# Fitting a nanobody to a strand edge and helical face of PqqD

The site on Clostridium coenzyme PQQ synthesis protein D (PqqD) poses a mixed chemical problem. An exposed strand offers backbone hydrogen bonds, while neighbouring helices set hydrophobic side chains among charged ones. A binder must cover the greasy surface without stranding polar groups.

The target sequence is: METSKKISLETVIIQKTGLDTTNMDGEIVMMDIDRGKYYCFNEVGSRIWELIERKFSVRELIKVLLNEFEVDEKTCEDSVLIFLNRIYNEELISVV

The starting nanobody is: EVQLVESGGGLVQAGGSLRLSCVASGIISNENILAWYRQPPGNERDWVATIADGLRYYADSVKGRFTVSRDNAKNTLYLQMNSLEPEDTATYYCWDENRDIWGQGTLVTVSS

The two are predicted to dock like this:
Amino acid sequence: METSKKISLETVIIQKTGLDTTNMDGEIVMMDIDRGKYYCFNEVGSRIWELIERKFSVRELIKVLLNEFEVDEKTCEDSVLIFLNRIYNEELISVV
Amino acid sequence: EVQLVESGGGLVQAGGSLRLSCVASGIISNENILAWYRQPPGNERDWVATIADGLRYYADSVKGRFTVSRDNAKNTLYLQMNSLEPEDTATYYCWDENRDIWGQGTLVTVSS
Repeated sequence: METSKKISLETVIIQKTGLDTTNMDGEIVMMDIDRGKYYCFNEVGSRIWELIERKFSVRELIKVLLNEFEVDEKTCEDSVLIFLNRIYNEELISVV
Repeated sequence: EVQLVESGGGLVQAGGSLRLSCVASGIISNENILAWYRQPPGNERDWVATIADGLRYYADSVKGRFTVSRDNAKNTLYLQMNSLEPEDTATYYCWDENRDIWGQGTLVTVSS
């Protein structure tokens, strides 16, 4: 069983359920009591989190972000993949 | 080849504050995943905080008291430590996950 998969452009992802979140000044703050961790997302990370409340392919997610933020496609793609792989490794999202 | 050097440790009374710095000899960008760990005397090295692109996260034991940040132009990682408690006494290490390199540590002693 593999526990550390890479997220790619074709991957479909969704939030894991049961996580406590709060919005503080436009940034999502999340507590994982069972693992003893406290997460703070920046503005873009918070928007990504909101979008993946429902199933989303990474490619489609990037299209939405390119329309919402002033960023070039290469930079957006790189940043999104890094962020998603990190939160996947932190067990905050599931691959569908 | 890249080295990390921590500084800013010292002796502080409970309730006090310190800011630790970790300077890298190479380029640090948002693609780097950087962390602080600490090793209390006679104990194992424990994770404290991590900063990555879009995300900062912390051990529950330092929630609300510590803030991790970075200045990529200076190749420096910071840990702002407020409301220090004697249990925070430890050698603090920075870690670059991408390169798998550690600093040599800086000692923080919090007296009651």

Numbering is sequential along each chain, without an antibody scheme. All structures and binding effects here are computed, and none has been measured. The binder's CDR2 runs along target residues Y38 to N42. Each variant is compared with the incumbent, the best design so far.

## Y57->R

The binder's Y57, in CDR2, packs against the target's Y39, R86 and E90 and hydrogen-bonds to E90. Y57->R brings a large predicted loss in affinity. No reliable pose emerges. Arginine might pair with E90, but it removes the ring and may repel R86.

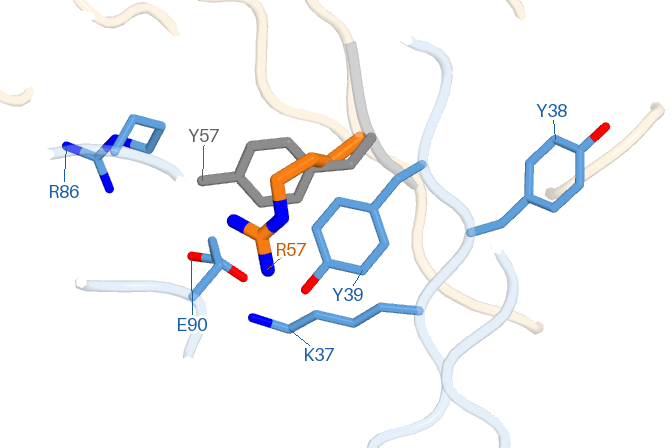
Y57->R overlaid on the earlier pose, with the old side chain gray, the new one orange and target residues Y39, R86 and E90 blue. The close-ups each come from a single predicted structure, whose polar contacts are dashed; the text follows the consensus of the predictions, so the two can differ.

## R56->I

The binder's R56, also in CDR2, contributes a backbone hydrogen bond to the target's C40. The binder bearing R56->I falls far behind the incumbent in the model. That bond survives, so the contacts do not explain the loss.

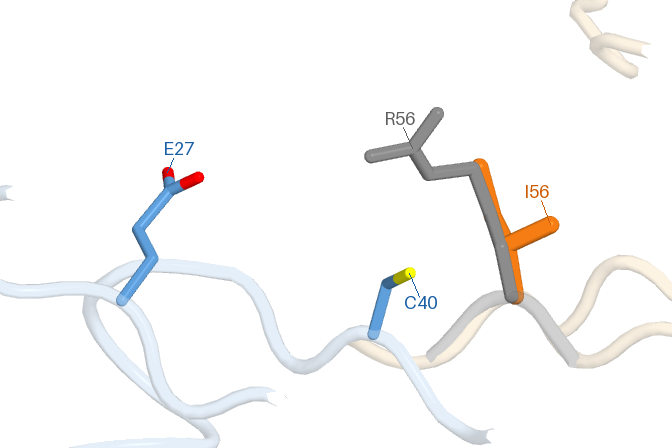
R56->I beside target E27 and C40.

## R56->G

R56->G strips the side chain from the same residue opposite target C40. It would seem to leave predicted affinity much lower. The model cannot place this binder with confidence; glycine may make the pairing strand too flexible.

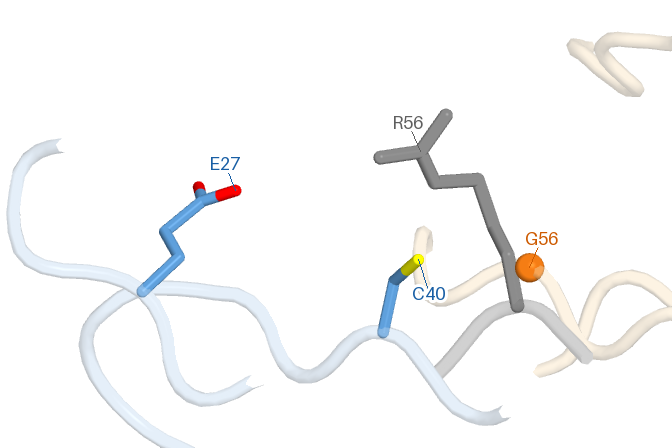
R56->G overlaid on the earlier pose, near target E27 and C40.

## Y57->L

Y57->L puts an aliphatic group where the ring meets target Y39, R86 and E90. By the model's account, this likely diminishes binding greatly. Leucine still touches Y39 and E90, and binder R56 gains packing on C40, but the R86 contact and E90 hydrogen bond disappear. Hydrophobicity alone appears insufficient.

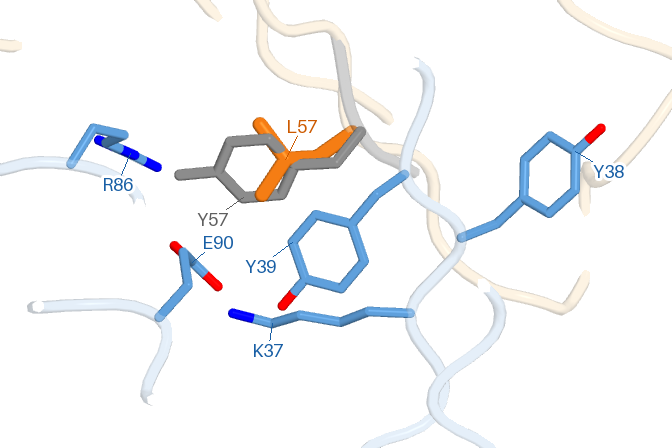
Y57->L among target Y39, R86 and E90.

## G54->F

The binder's G54, in CDR2, makes only a backbone hydrogen bond to target N42. G54->F gives a predicted gain in affinity and becomes the incumbent. The bond remains, and the ring packs against N42, V44, G45, I48, S79, V80 and F83. It probably fills a largely hydrophobic pocket between the helices that glycine leaves empty.

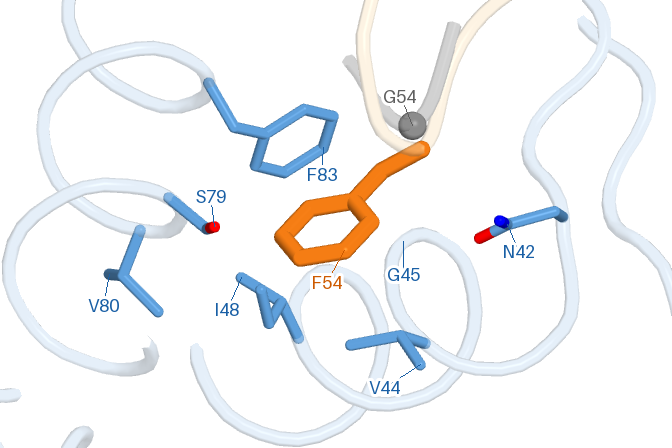
G54->F among target N42, V44, G45, I48, S79, V80 and F83.

## R56->T

With F54 in place, R56->T shortens the residue whose backbone pairs with target C40. This binder is predicted to perform like the incumbent, so R56 stays. The backbone bond persists, and the positive charge looks dispensable here. Threonine branches like isoleucine, but the different backgrounds prevent a clean comparison.

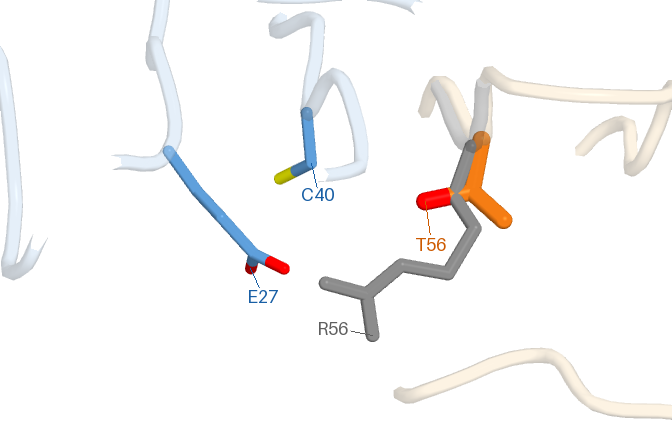
R56->T beside target E27 and C40.

## Y58->R

The binder's Y58, in CDR2, pairs its backbone with target Y38. Y58->R appears to leave computed affinity lower. Arginine keeps the bond and packs on Y38, and binder R56 touches C40, but the framework's K63 loses its packing on Y38. The new positive charge may displace that lysine.

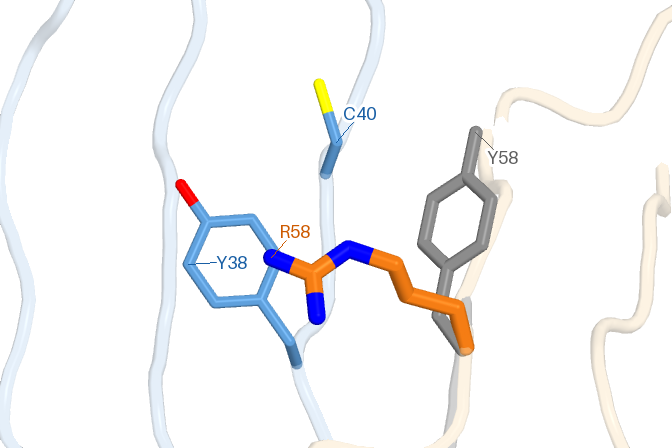
Y58->R beside target Y38 and C40.

## L55->F

The binder's L55, in CDR2, rests on target Y39, F41 and F83. The model suggests that L55->F diminishes binding. The ring additionally reaches R86 and I87, and binder D53 and R56 gain contacts, but F54 loses its packing on N42 and Y57 its packing on R86. The extra bulk probably unsettles well-placed neighbours.

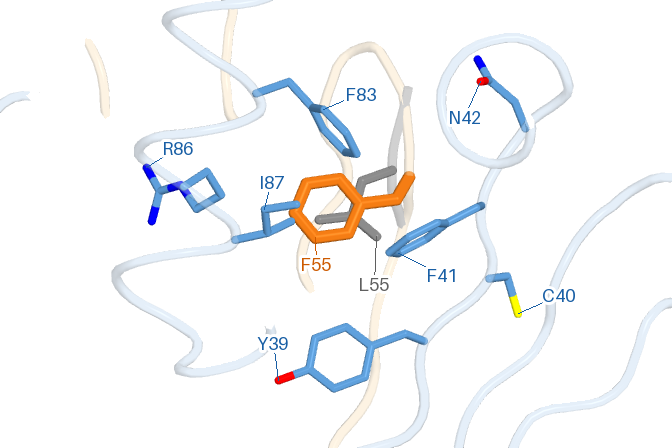
L55->F among target Y39, F41, F83, R86 and I87.

## D53->H

The binder's D53, in CDR2, hydrogen-bonds to target S79. D53->H produces no appreciable change in predicted affinity and is not kept. Histidine preserves the bond and adds packing on S79, suggesting that the acidic charge is unnecessary.

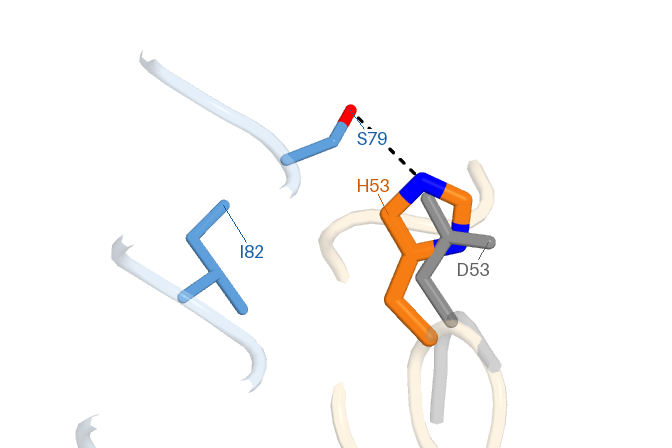
D53->H beside target S79 and I82.

## F54->N

F54->N puts a small amide in place of the ring lodged among target V44, I48, V80 and F83. This binder is predicted to underperform the incumbent badly. No dependable pose results, plausibly because a polar group is costly to bury in that pocket.

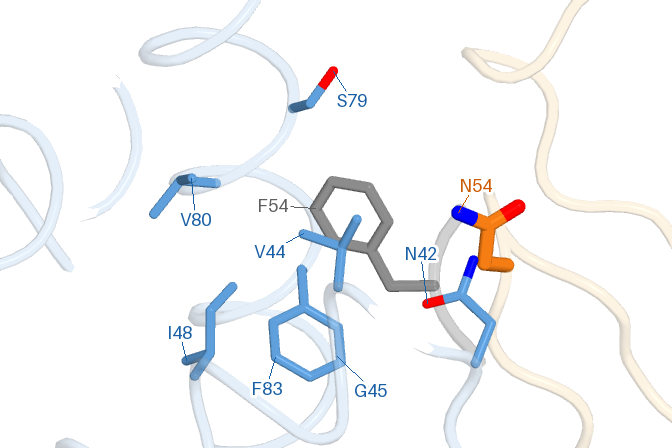
F54->N overlaid on the earlier pose, near target V44, I48, V80 and F83.

## F54->I

F54->I offers the same pocket an aliphatic side chain. It would seem to leave modelled affinity far lower. Isoleucine keeps the N42 backbone bond and packs on N42, V44, G45 and F83, but misses I48, S79 and V80. A new bond from binder G64 to target Y38 does not compensate. Branching next to the backbone may fit this turn poorly.

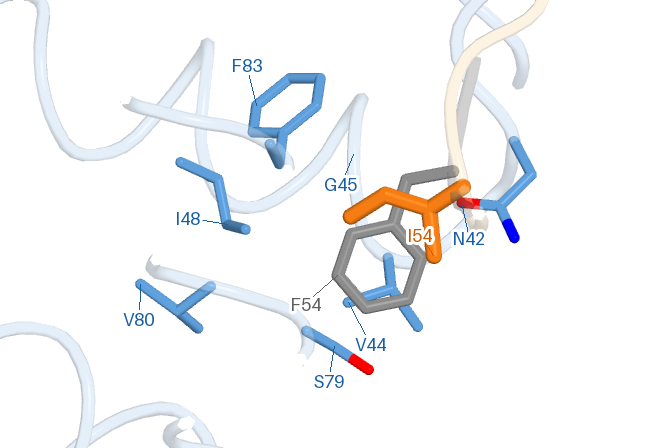
I54 from the F54->I change, with target N42, V44, G45 and F83.

## Y57->G

Y57->G removes the side chain spanning target Y39, R86 and E90. According to the model, binding likely weakens sharply. Glycine only grazes Y38 and Y39, and although binder T50 now hydrogen-bonds to R86, that apparently cannot replace the ring and its hydroxyl.

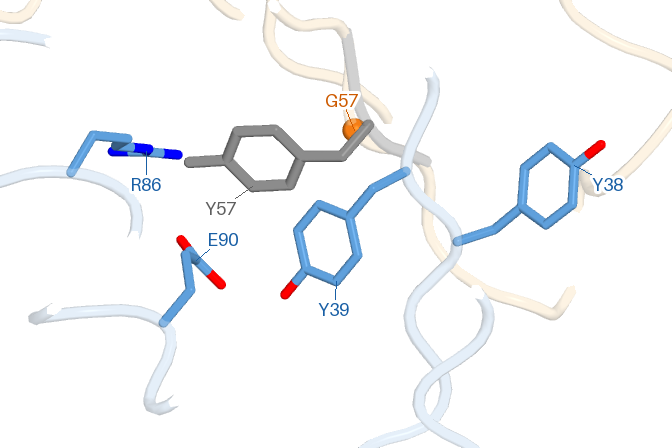
Y57->G near target Y38, Y39, R86 and E90.

## Y57->L alongside F54

Y57->L again replaces the tyrosine against target Y39, R86 and E90, now with F54 present. The prediction is a loss in affinity, less severe than before. Leucine again lacks the R86 contact and E90 hydrogen bond; binder Y58 gains packing on C40, while I33 leaves R86. The filled pocket may cushion the loss.

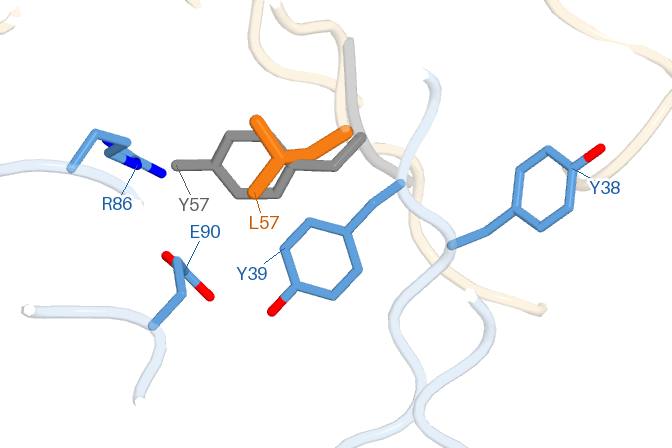
Y57->L in the F54 background, among target Y39, R86 and E90.

## F54->L

F54->L replaces the ring between the target's helices with a side chain branched farther out than isoleucine. This binder roughly matches the incumbent in the model, and F54 stays. Leucine touches the same target residues as isoleucine, and binder L55 loses Y39. Contacts therefore do not explain its advantage over isoleucine; the branch position may.

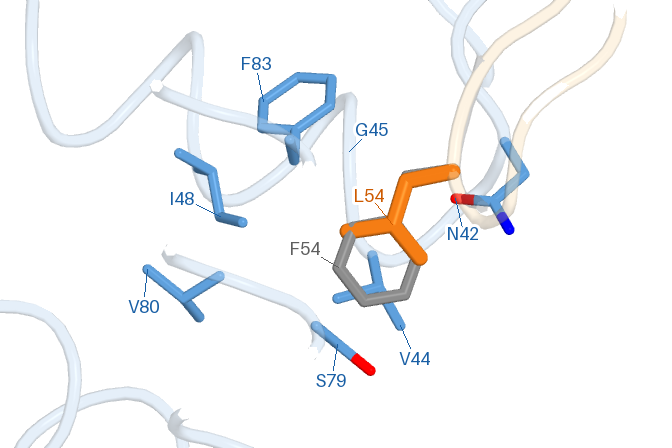
F54->L with target N42, V44, G45 and F83.

## R56->Y

R56->Y places a ring on the residue backbone-paired with target C40. Predicted affinity comes out lower. Tyrosine retains the bond and adds packing on C40, so the contacts offer no clear cause.

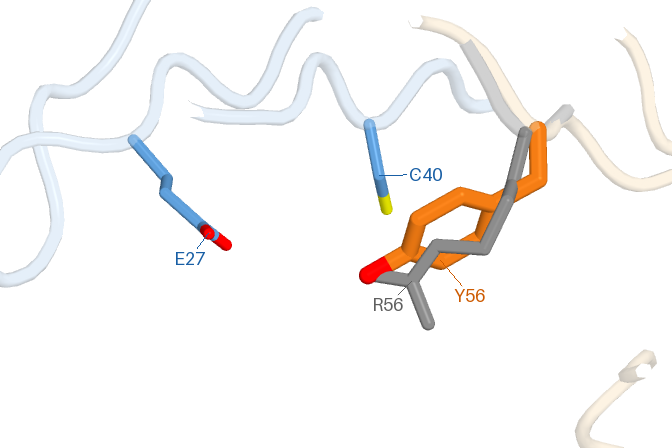
R56->Y beside target E27 and C40.

## D53->P

D53->P removes the side chain that hydrogen-bonds to target S79. The model indicates that this likely enhances binding, and the variant becomes the incumbent. Proline packs on S79 and I82, and the binder's I33, in CDR1, also gains I82. Nonpolar packing and a stiffer turn before F54 may outweigh the lost bond.

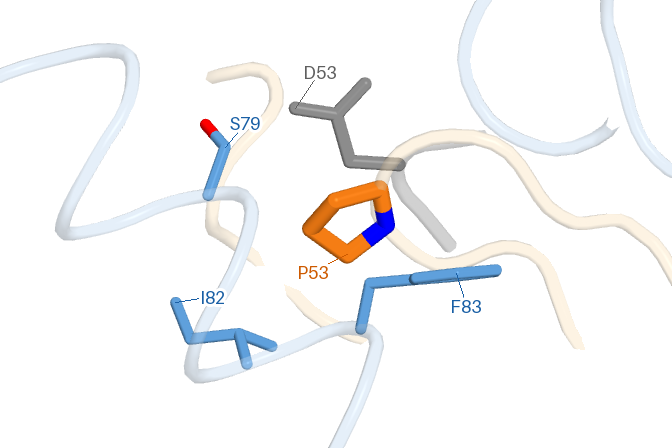
D53->P beside target S79, I82 and F83.

## R56->M

With P53 and F54 present, R56->M puts a flexible, neutral side chain opposite target C40. Predicted affinity is essentially unchanged, and R56 stays. The backbone bond remains, again suggesting that charge matters little here.

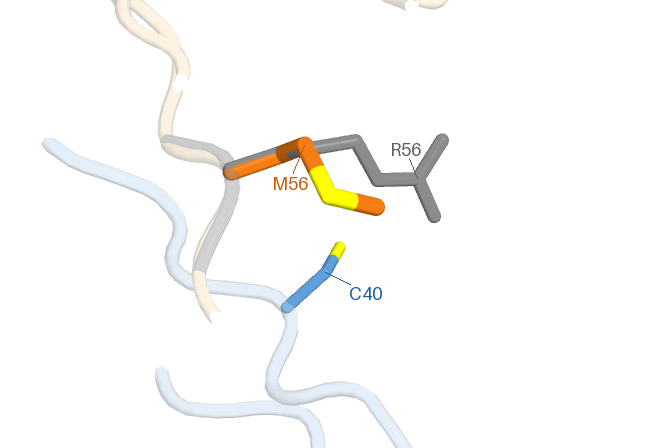
R56->M beside target C40.

## The design with G54->F and D53->P

The best design carries these two changes, has a confidently modelled interface, and is predicted to bind far better than the start.

Its sequence is: EVQLVESGGGLVQAGGSLRLSCVASGIISNENILAWYRQPPGNERDWVATIAPFLRYYADSVKGRFTVSRDNAKNTLYLQMNSLEPEDTATYYCWDENRDIWGQGTLVTVSS

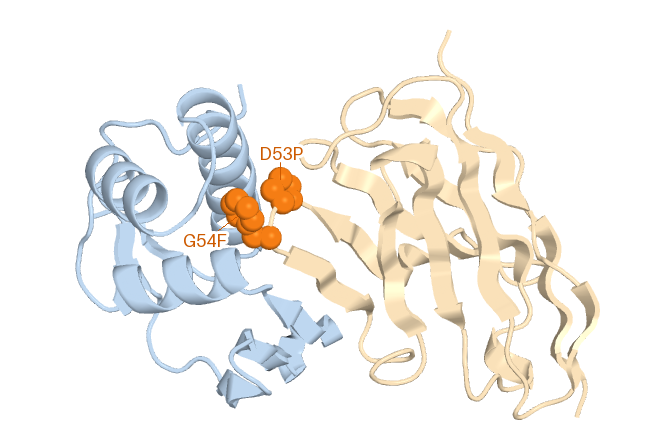
The final complex, with the target pale blue, the binder pale orange and the changed side chains as orange spheres.

## What this target wants

The predictions favor a binder whose backbone at positions 54, 56, 58 and 60 pairs with target N42, C40, Y38 and G36. Around that strand, framework W47 packs on target K37, K63 on M31 and Y38, and CDR3's E97 forms a salt bridge with R86, though these residues are never varied.

Binder position 54 does best with phenylalanine or leucine in the helical pocket; glycine leaves it empty, and asparagine and isoleucine fare badly. Proline at 53 suits target S79 and I82. Leucine is preferred to phenylalanine at 55, and tyrosine to arginine at 58. Position 57 favors tyrosine over every replacement tried, and in the final model it hydrogen-bonds to both R86 and E90. Position 56 accepts arginine, threonine or methionine, while glycine, isoleucine and tyrosine are disfavored in the backgrounds tested.

Above all, the predictions favor filling the pocket while preserving the strand pairing and Y57, and avoiding added bulk that gains contacts at its neighbours' expense.